Q: The target is a putative ABC transport protein, ATP-binding component, from an unclassified Rhodococcus.

Target sequence: MLIARALMPEPKLLLLDEPSTGLDLAAREQLLTALDQVRRENPRLASVLVTHHIEEIPASTTHAILIRRGQVLAQGPIGEVLTSVRISECFEHGIEISAHHGRWAARALASV

Starting binder: MSKEEKENLKRALAEAVKDVLKGIKKEDVYYYSNSISEETREIFEAILESIDENPEDPFDNFFNFISKKKILILL

Predicted complex (target, then binder):
């Protein structure tokens, strides 16, 4: 529904602010897979996704921008930006992140 | 959120999407927000209103580079 509606006016940019908030795991994964498919089928379509949750990052994402307290902390190719050090700084908490087949997972570290 | 923090966030988000928005008209943008934060929604809506001041960019090669980006903004 969301993706089909977004494509009807034939946009040049999708700007999606927290589109998977409130979805259960299966519905979230279906939405992210659909977005990956749209990005693949429409290579000239720009898209920006905004989220607070690392597990909501689609596999097709190419660039990331980390913002903390209204300041750009880091930006660039996603593999260079999404590091445990930068994510920990961004969320002000010890966080270990990992990537698997383009998808990201995060685990909070104990204490501090 | 303080007035200063809100203004800083507006500036950061505008800079973050500036290159992607270059040469794109407001009508070419599909905007959807499921955020409960009204501050983020107000900021993106203000950014979209400002697009009409710079509706086209004649640099086609630059548009192809920018329009291919699949960007994540993490707040």
């Amino acid at each position: 529904m969301l993706i089909a509606r977004a494509l009807m006016p034939e946009p040049k940019l999708l700007l999606l602010d927290e589109p998977s908030t409130g979805l259960d795991l299966a519905a979230r994964e279906q939405l992210l897979t659909a977005l990956d498919q749209v990005r693949r089928e429409n290579p000239r379509l720009a898209s920006v996704l905004v989220t607070h949750h690392i597990e909501e990052i689609p596999a097709s994402t190419t660039h990331a921008i980390l913002i903390r307290r209204g300041q750009v902390l880091a930006q660039g190719p996603i593999g260079e930006v999404l590091t445990s050090v930068r994510i920990s700084e961004c969320f002000e908490h010890g966080i270990e992140i990992s990537a698997h087949h383009g998808r990201w997972a995060a685990r909070a570290l104990a204490s501090v | 959120m303080s007035k200063e923090e809100k203004e800083n966030l507006k500036r950061a988000l505008a800079e973050a999407v500036k290159d992607v928005l270059k040469g794109i008209k407001k009508e070419d943008v599909y905007y959807y927000s499921n955020s409960i934060s009204e501050e983020t929604r107000e900021i993106f809506e203000a950014i979209l209103e400002s697009i009409d001041e710079n509706p086209e960019d004649p640099f086609d090669n630059f548009f192809n580079f920018i329009s291919k980006k699949k960007i994540l903004i993490l707040l």

A: Every structure and binding effect discussed here is predicted by computation, not measured.

Q: What does p.Asp28Glu + p.Lys69Gln + p.Lys70Phe + p.Leu74Val do to the binder?

A: The predicted effect is positive, and this design becomes the current lead. The binder's second strand slides along the target by one residue. Gln69 takes Lys70's place beside target Arg39 and hydrogen-bonds to target Ser47, while Phe70 lies against target Val48, His63 and Ile65, a largely nonpolar patch suited to a ring. Val74 sits by target His52, and Glu28 adds a salt bridge to target Lys12. No single mutation can take the credit.

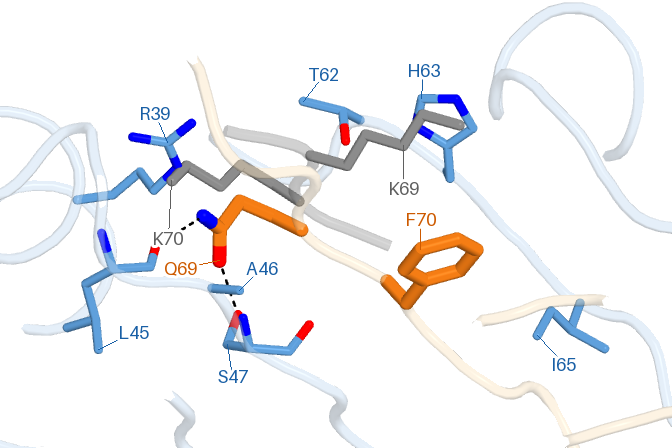
Binder p.Lys70Phe + p.Lys69Gln near target Arg39, Ser47 and His63, with the old binder laid onto the new pose, old side chains gray, new ones orange and target residues blue. Throughout, dashed lines are the polar contacts of just the one model drawn; the text goes by what most predictions agree on, which may be fewer bonds.

Q: How does p.Leu9Gln + p.Glu28Phe + p.Asn34Lys + p.Phe65Gln compare with the current lead?

A: Predicted affinity is far lower. No reliable bound arrangement emerges, so the cause is uncertain. Phe28 cannot keep the salt bridge to target Lys12, and replacing Asn34 may cost hydrogen bonds to the backbone of target Glu18 and Thr21.

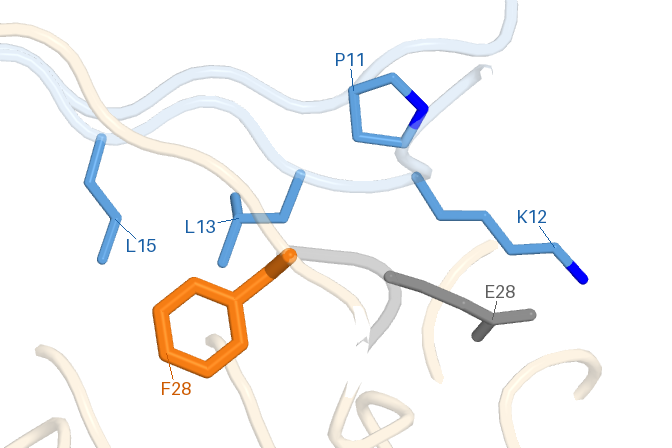
Binder p.Glu28Phe with target Pro11, Lys12, Leu13 and Leu15.

Q: What about p.Ala16Leu + p.Tyr31Trp?

A: The modelled interface deteriorates. In the first helix, Leu16 adds target Val72 to alanine's contacts, but binder Ala12 loses that same residue, and binder Val20 loses target Ala46. Trp31 rests on target Leu15 as tyrosine does, so the extra bulk seems to buy little.

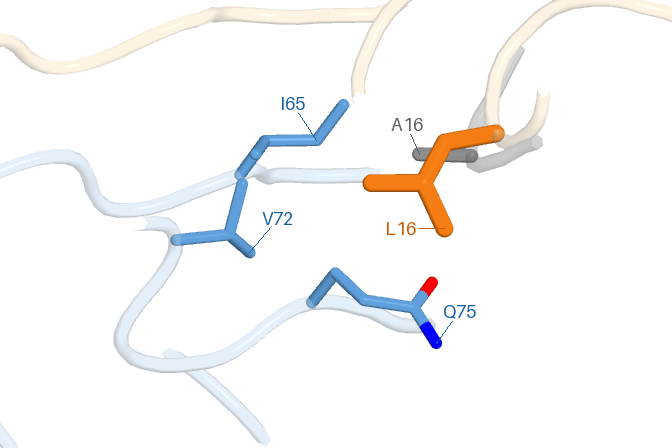
Binder p.Ala16Leu with target Ile65, Val72 and Gln75.

Q: And p.Val17Leu + p.Leu75Asn?

A: This pair is predicted to strengthen binding and is carried into the current lead. Val17 only grazes target Ile65, whereas the longer leucine settles against both it and target Val48. At the binder's C-terminus, Asn75 gives up leucine's packing on target Arg68 but hydrogen-bonds to the backbone of target Cys90 and pairs with that of target Arg69. Either mutation could be responsible.

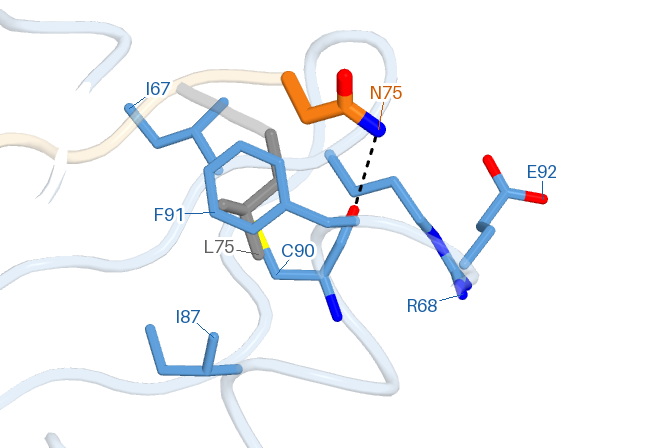
Binder p.Leu75Asn with target Ile67, Arg68, Cys90 and Phe91.

Q: What follows from p.Phe44Ile + p.Ile71Val?

A: Predicted affinity is higher, making this the current lead. Ile44, in the second helix, keeps target Leu15 and Asp17 but loses target Leu16 and Val50. Val71 stays among target Leu49, Ile57, Thr61 and Ala64 while losing target Thr51. Smaller side chains may fit more easily, but the contacts alone do not explain the gain.

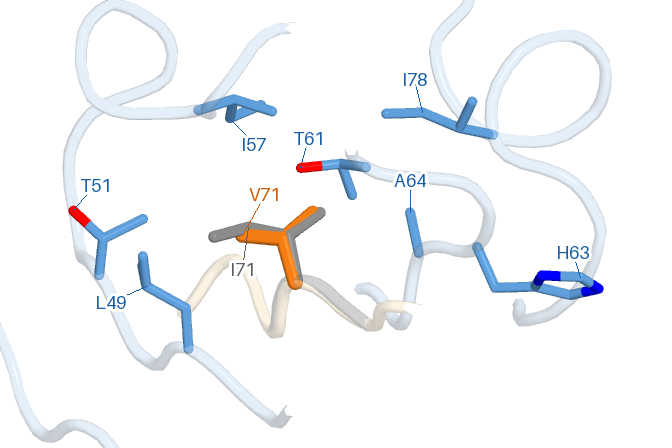
Binder p.Ile71Val with target Leu49, Thr51, Ile57 and Ala64.

Q: How does p.Ala16His + p.Ser67Met + p.Gln69Tyr + p.Val71Asn fare?

A: It is expected to be a much weaker binder. Tyr69 loses glutamine's hydrogen bonds to target Leu45 and Ser47, Met67 loses serine's to target Pro43 and Arg44, and His16 leaves target Ile65. Asn71 does bond to target Thr51, but placing an amide between target Leu49 and Ile57 is probably costly.

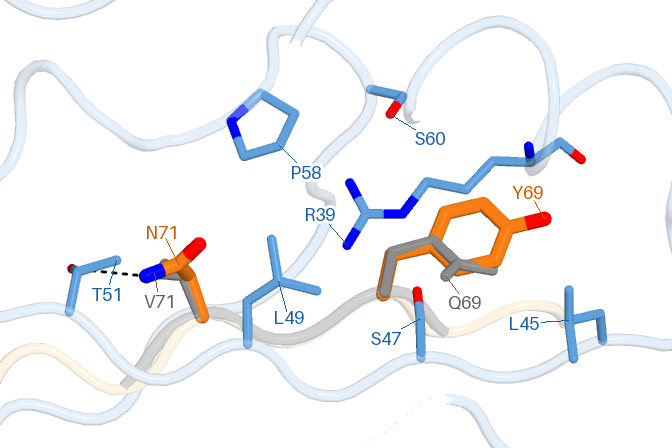
Binder p.Gln69Tyr + p.Val71Asn with target Arg39, Ser47, Leu49 and Thr51.

Q: What is predicted for p.Ala12Val + p.Leu13Asn + p.Gln69Arg + p.Ile73Leu?

A: The modelled interface deteriorates sharply. Arg69 loses the bonds to target Ser47 and brings a positive charge close to target Arg39, a plausible source of repulsion. Val12 keeps target Val72, Asn13 remains marginal to the interface, and Leu73 trades target Ile57 for the stretch from target Thr51 to Ile54.

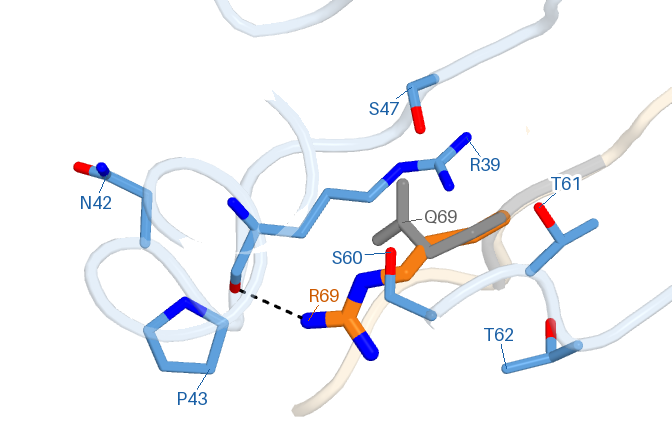
Binder p.Gln69Arg with target Arg39, Ser47 and Thr62.

Q: What happens with p.Leu17Val + p.Val29Ala?

A: The predicted effect is negative. Val17 falls short of target Val48 and only brushes target Ile65, while Ala29, in the first strand, keeps target Leu13 but loses target Leu15. Both shorten a hydrophobic side chain, probably leaving the target's nonpolar surface less well covered.

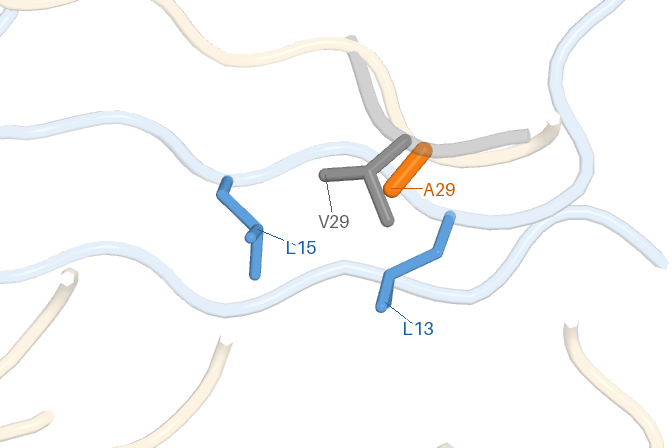
Binder p.Val29Ala with target Leu13 and Leu15.

Q: And with p.Leu13Gln + p.Val29Arg + p.Lys68Trp + p.Ile73Leu?

A: These mutations are predicted to weaken binding greatly, and leave no trustworthy pose to inspect. One suspect is Arg29, which puts a charge where valine meets target Leu13 and Leu15.

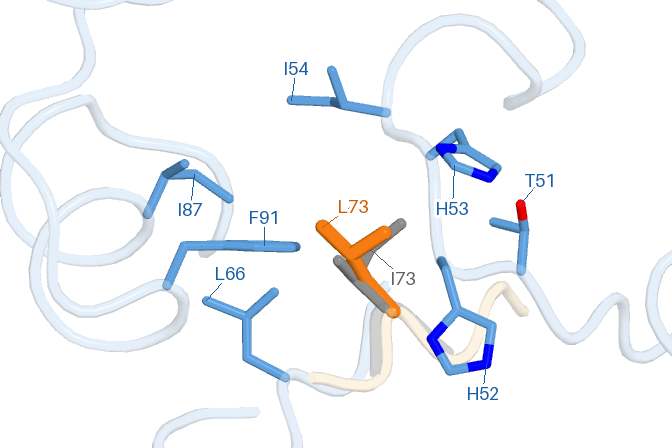
Binder p.Ile73Leu with target Thr51, His52, Leu66 and Phe91.

Q: Where does p.Ala16Leu + p.Glu39Phe + p.Leu48Gln + p.Asn75Thr stand?

A: Predicted affinity is about the same, so the current lead stays. Thr75 reproduces asparagine's bond to the backbone of target Cys90, suggesting that another small polar residue can serve. Gln48 still touches target Leu15, and Phe39 makes no lasting contact where glutamate has hardly any. Leu16 again picks up target Val72 as binder Ala12 loses it.

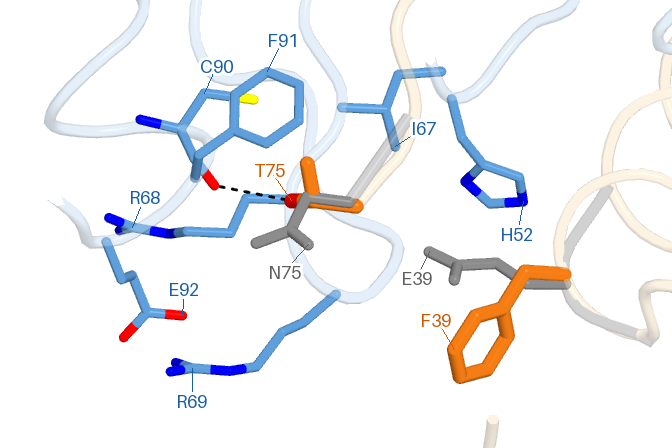
Binder p.Asn75Thr + p.Glu39Phe with target His52, Arg69, Cys90 and Phe91.

Q: What does p.Ala16Lys + p.Lys68Thr do?

A: This design is expected to be a weaker binder. Lys16 keeps target Gln75 but loses target Ile65, a poor partner for a charged group, and binder Ala12 and Val20 lose their contacts too. Thr68 retains target His63 and adds a backbone bond to target Ser47, apparently too little to compensate.

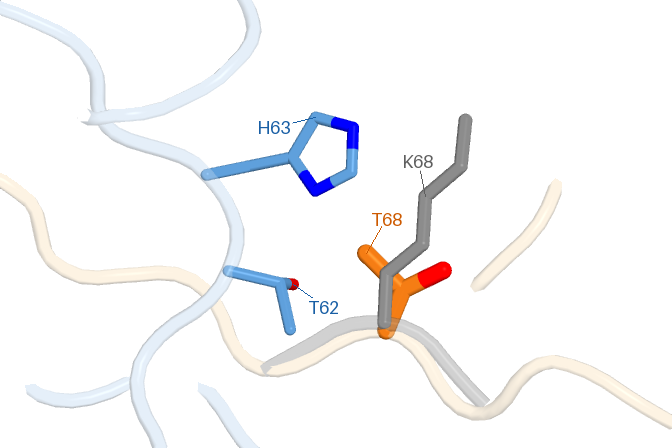
Binder p.Lys68Thr with target Thr62 and His63.

Q: How about p.Gln69Lys + p.Val71Ile + p.Val74Leu + p.Asn75Leu?

A: Predicted affinity is lower. Lys69 loses glutamine's hydrogen bonds to target Arg39 and Ser47, and Leu75 loses asparagine's to target Cys90 and Arg69. Ile71 and Leu74 add packing on target Thr51 and Val50 respectively, which seems not to replace the polar links.

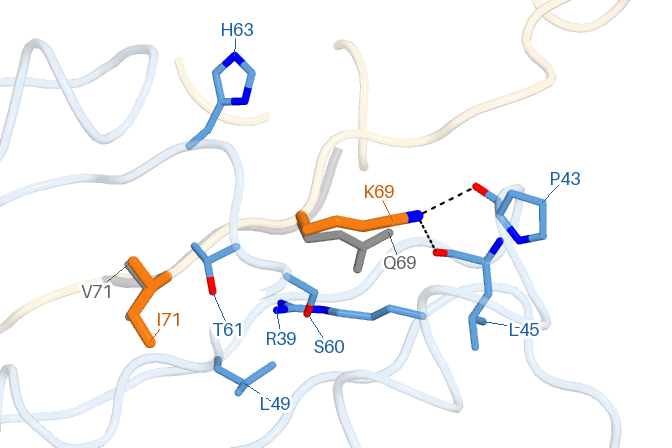
Binder p.Gln69Lys + p.Val71Ile with target Arg39, Leu45, Leu49 and Thr61.

Q: What comes of p.Leu9Tyr + p.Tyr31Trp + p.Gln69Glu + p.Ile73Ala?

A: The predicted effect is strongly negative. Ala73 no longer reaches target Ile57 or Leu66, probably leaving a gap. Glu69 forms a salt bridge with target Arg39 but loses the bonds to target Leu45 and Ser47. Tyr9 adds target Ile67 and Trp31 stays on target Leu15, while binder Ala12, Ala16 and Leu17 each shed a contact.

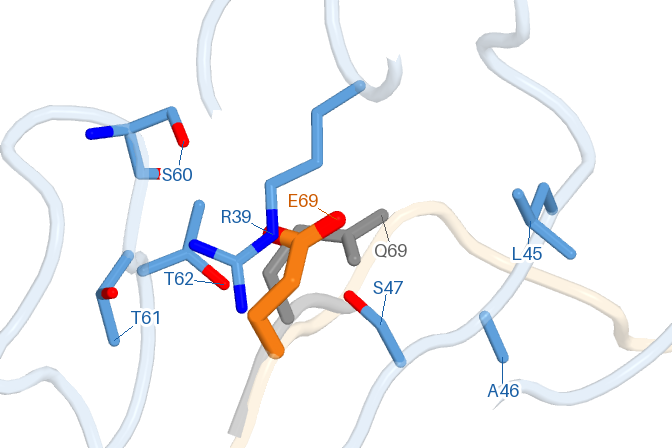
Binder p.Gln69Glu with target Arg39, Leu45 and Ser47.

Q: What about p.Ile47Val + p.Gln69Glu?

A: Here the modelled interface deteriorates badly, despite the salt bridge to target Arg39. Unlike glutamine, glutamate has no side-chain hydrogen to donate, which may explain the lost bonds to the backbone of target Leu45 and Ser47. Val47 also loses isoleucine's contact with target Leu15, so the blame may be shared.

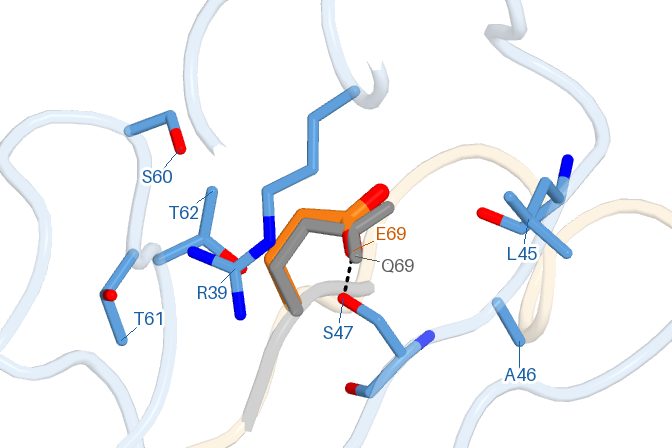
Binder p.Gln69Glu with target Arg39, Leu45, Ser47 and Thr61.

Q: How does p.Phe59Tyr + p.Ile73Leu compare?

A: The predicted effect is neutral, and neither mutation is kept. Binder position 59 stays off the interface. Leu73 retains target Leu66 and Phe91 and swaps target Ile57 for target Thr51 through Ile54. Leucine therefore looks tolerated, and probably does not drive the earlier losses that include it.

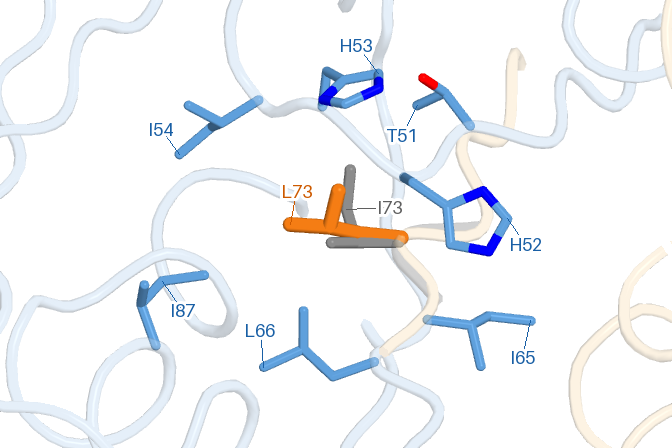
Binder p.Ile73Leu with target Thr51, His52, His53, Ile54 and Leu66.

Q: And p.Arg41Gln + p.Ile51Val?

A: Predicted binding is essentially unchanged, and the current lead stands. Both sit in the second helix, at the fringe of the interface. Gln41 skims target Asp17 as arginine does, and Val51 gives up only a faint contact with target Leu13.

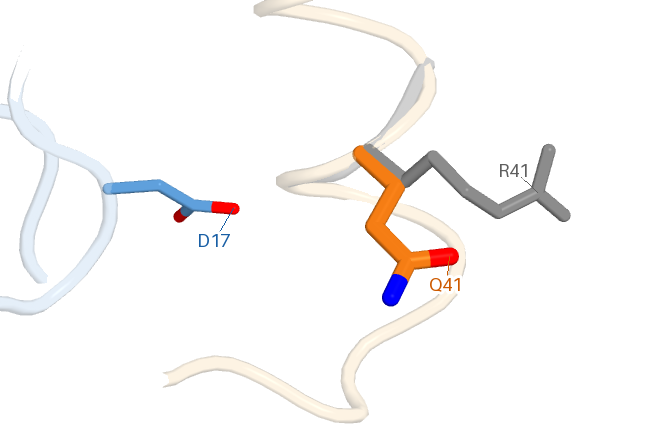
Binder p.Arg41Gln with target Asp17.

Q: What is the effect of p.Leu17Phe + p.Tyr30His + p.Gln69Met + p.Phe70Met?

A: They are predicted to weaken binding substantially. Met69 packs on target Leu49 and Pro58 but cannot reproduce glutamine's side-chain hydrogen bonds. The smaller His30 keeps target Pro11 while losing target Ala6 and Leu14. Phe17 and Met70 retain their predecessors' partners, making them less obvious suspects.

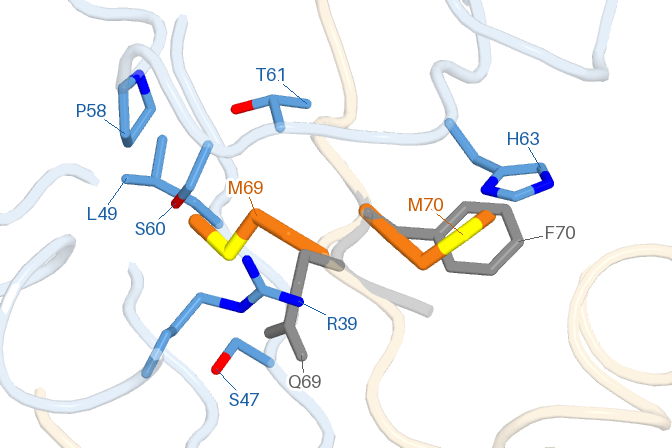
Binder p.Gln69Met + p.Phe70Met with target Arg39, Ser47, Leu49 and His63.

Q: What does p.Ala16Ile + p.Leu72Tyr give?

A: A far weaker binder is expected. Tyr72 keeps leucine's partners, target Val48, Val50, Ile65 and Ile67, and Ile16 adds target Val72. Yet binder Leu17 and Ala12 lose their contacts, suggesting that the added bulk pushes the first helix away. Tyrosine's hydroxyl may also sit poorly on this nonpolar surface.

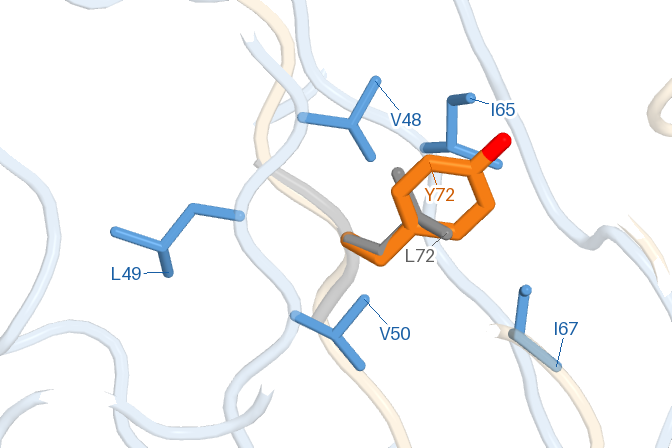
Binder p.Leu72Tyr with target Val48, Val50, Ile65 and Ile67.

Q: How does p.Ser33Ala + p.Asn34Gly fare?

A: Predicted affinity holds about level, so the current lead remains. Ala33 loses serine's hydrogen bond to target Asp17, and Gly34 loses asparagine's to target Glu18 and Thr21. Backbone pairing with target Asp17 survives, so those side-chain bonds appear dispensable.

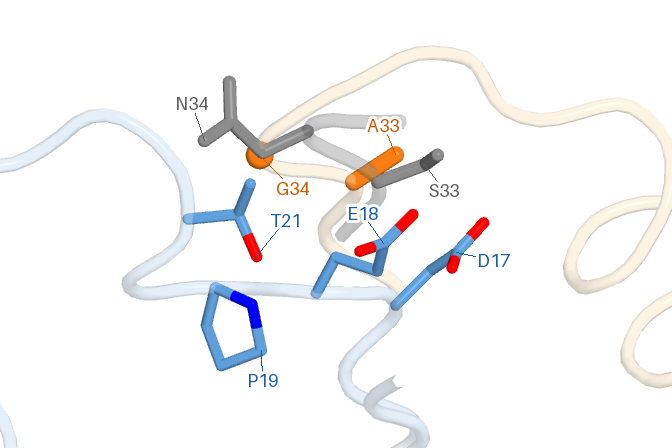
Binder p.Asn34Gly + p.Ser33Ala with target Asp17, Glu18, Pro19 and Thr21.

Q: Which design is best overall?

A: It carries p.Val17Leu + p.Asp28Glu + p.Phe44Ile + p.Lys69Gln + p.Lys70Phe + p.Ile71Val + p.Leu74Val + p.Leu75Asn. Its predicted affinity is far higher than the starting binder's, and its interface is modelled with confidence.

Final sequence: MSKEEKENLKRALAEALKDVLKGIKKEEVYYYSNSISEETREIIEAILESIDENPEDPFDNFFNFISKQFVLIVN

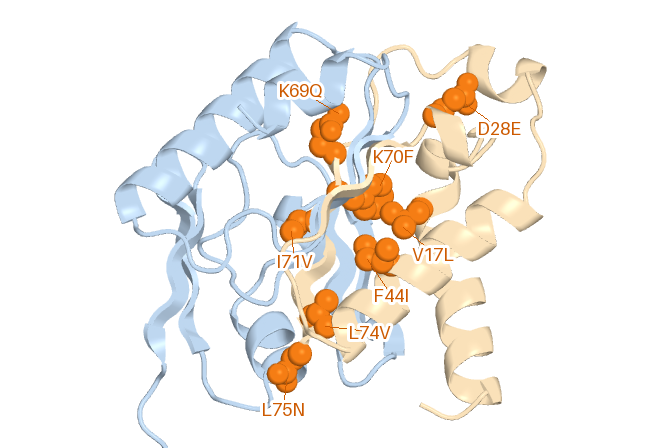
The whole final complex, with the target pale blue, the binder pale orange and side chains that differ from the start as orange spheres.

Q: What does this target want from a binder?

A: The predictions favor two strands that pair with the target's backbone: binder residues 28 to 34 along target Lys12 to Asp17, and binder residues 69 to 75 between the target strands carrying Leu49 and Ile65. Around them, they favor hydrophobic binder side chains of matched size: Leu17, Val29, Ile44, Ile47, Phe70, Val71, Leu72, Val74 and isoleucine or leucine at 73, with Tyr30 covering target Ala6 and Leu14. The preferred polar residues are Gln69 between target Arg39 and Ser47, asparagine or threonine at 75 by target Cys90, and Glu28 beside target Lys12.

Since the mutations come in groups, the warnings are inferences. Every design replacing binder Gln69 has lower predicted affinity, even with a salt bridge on offer. The predictions also discourage shortening binder residues 17, 29, 47 or 73, putting polar or charged groups at 16, 29 or 71, and crowding 16 and 72 together.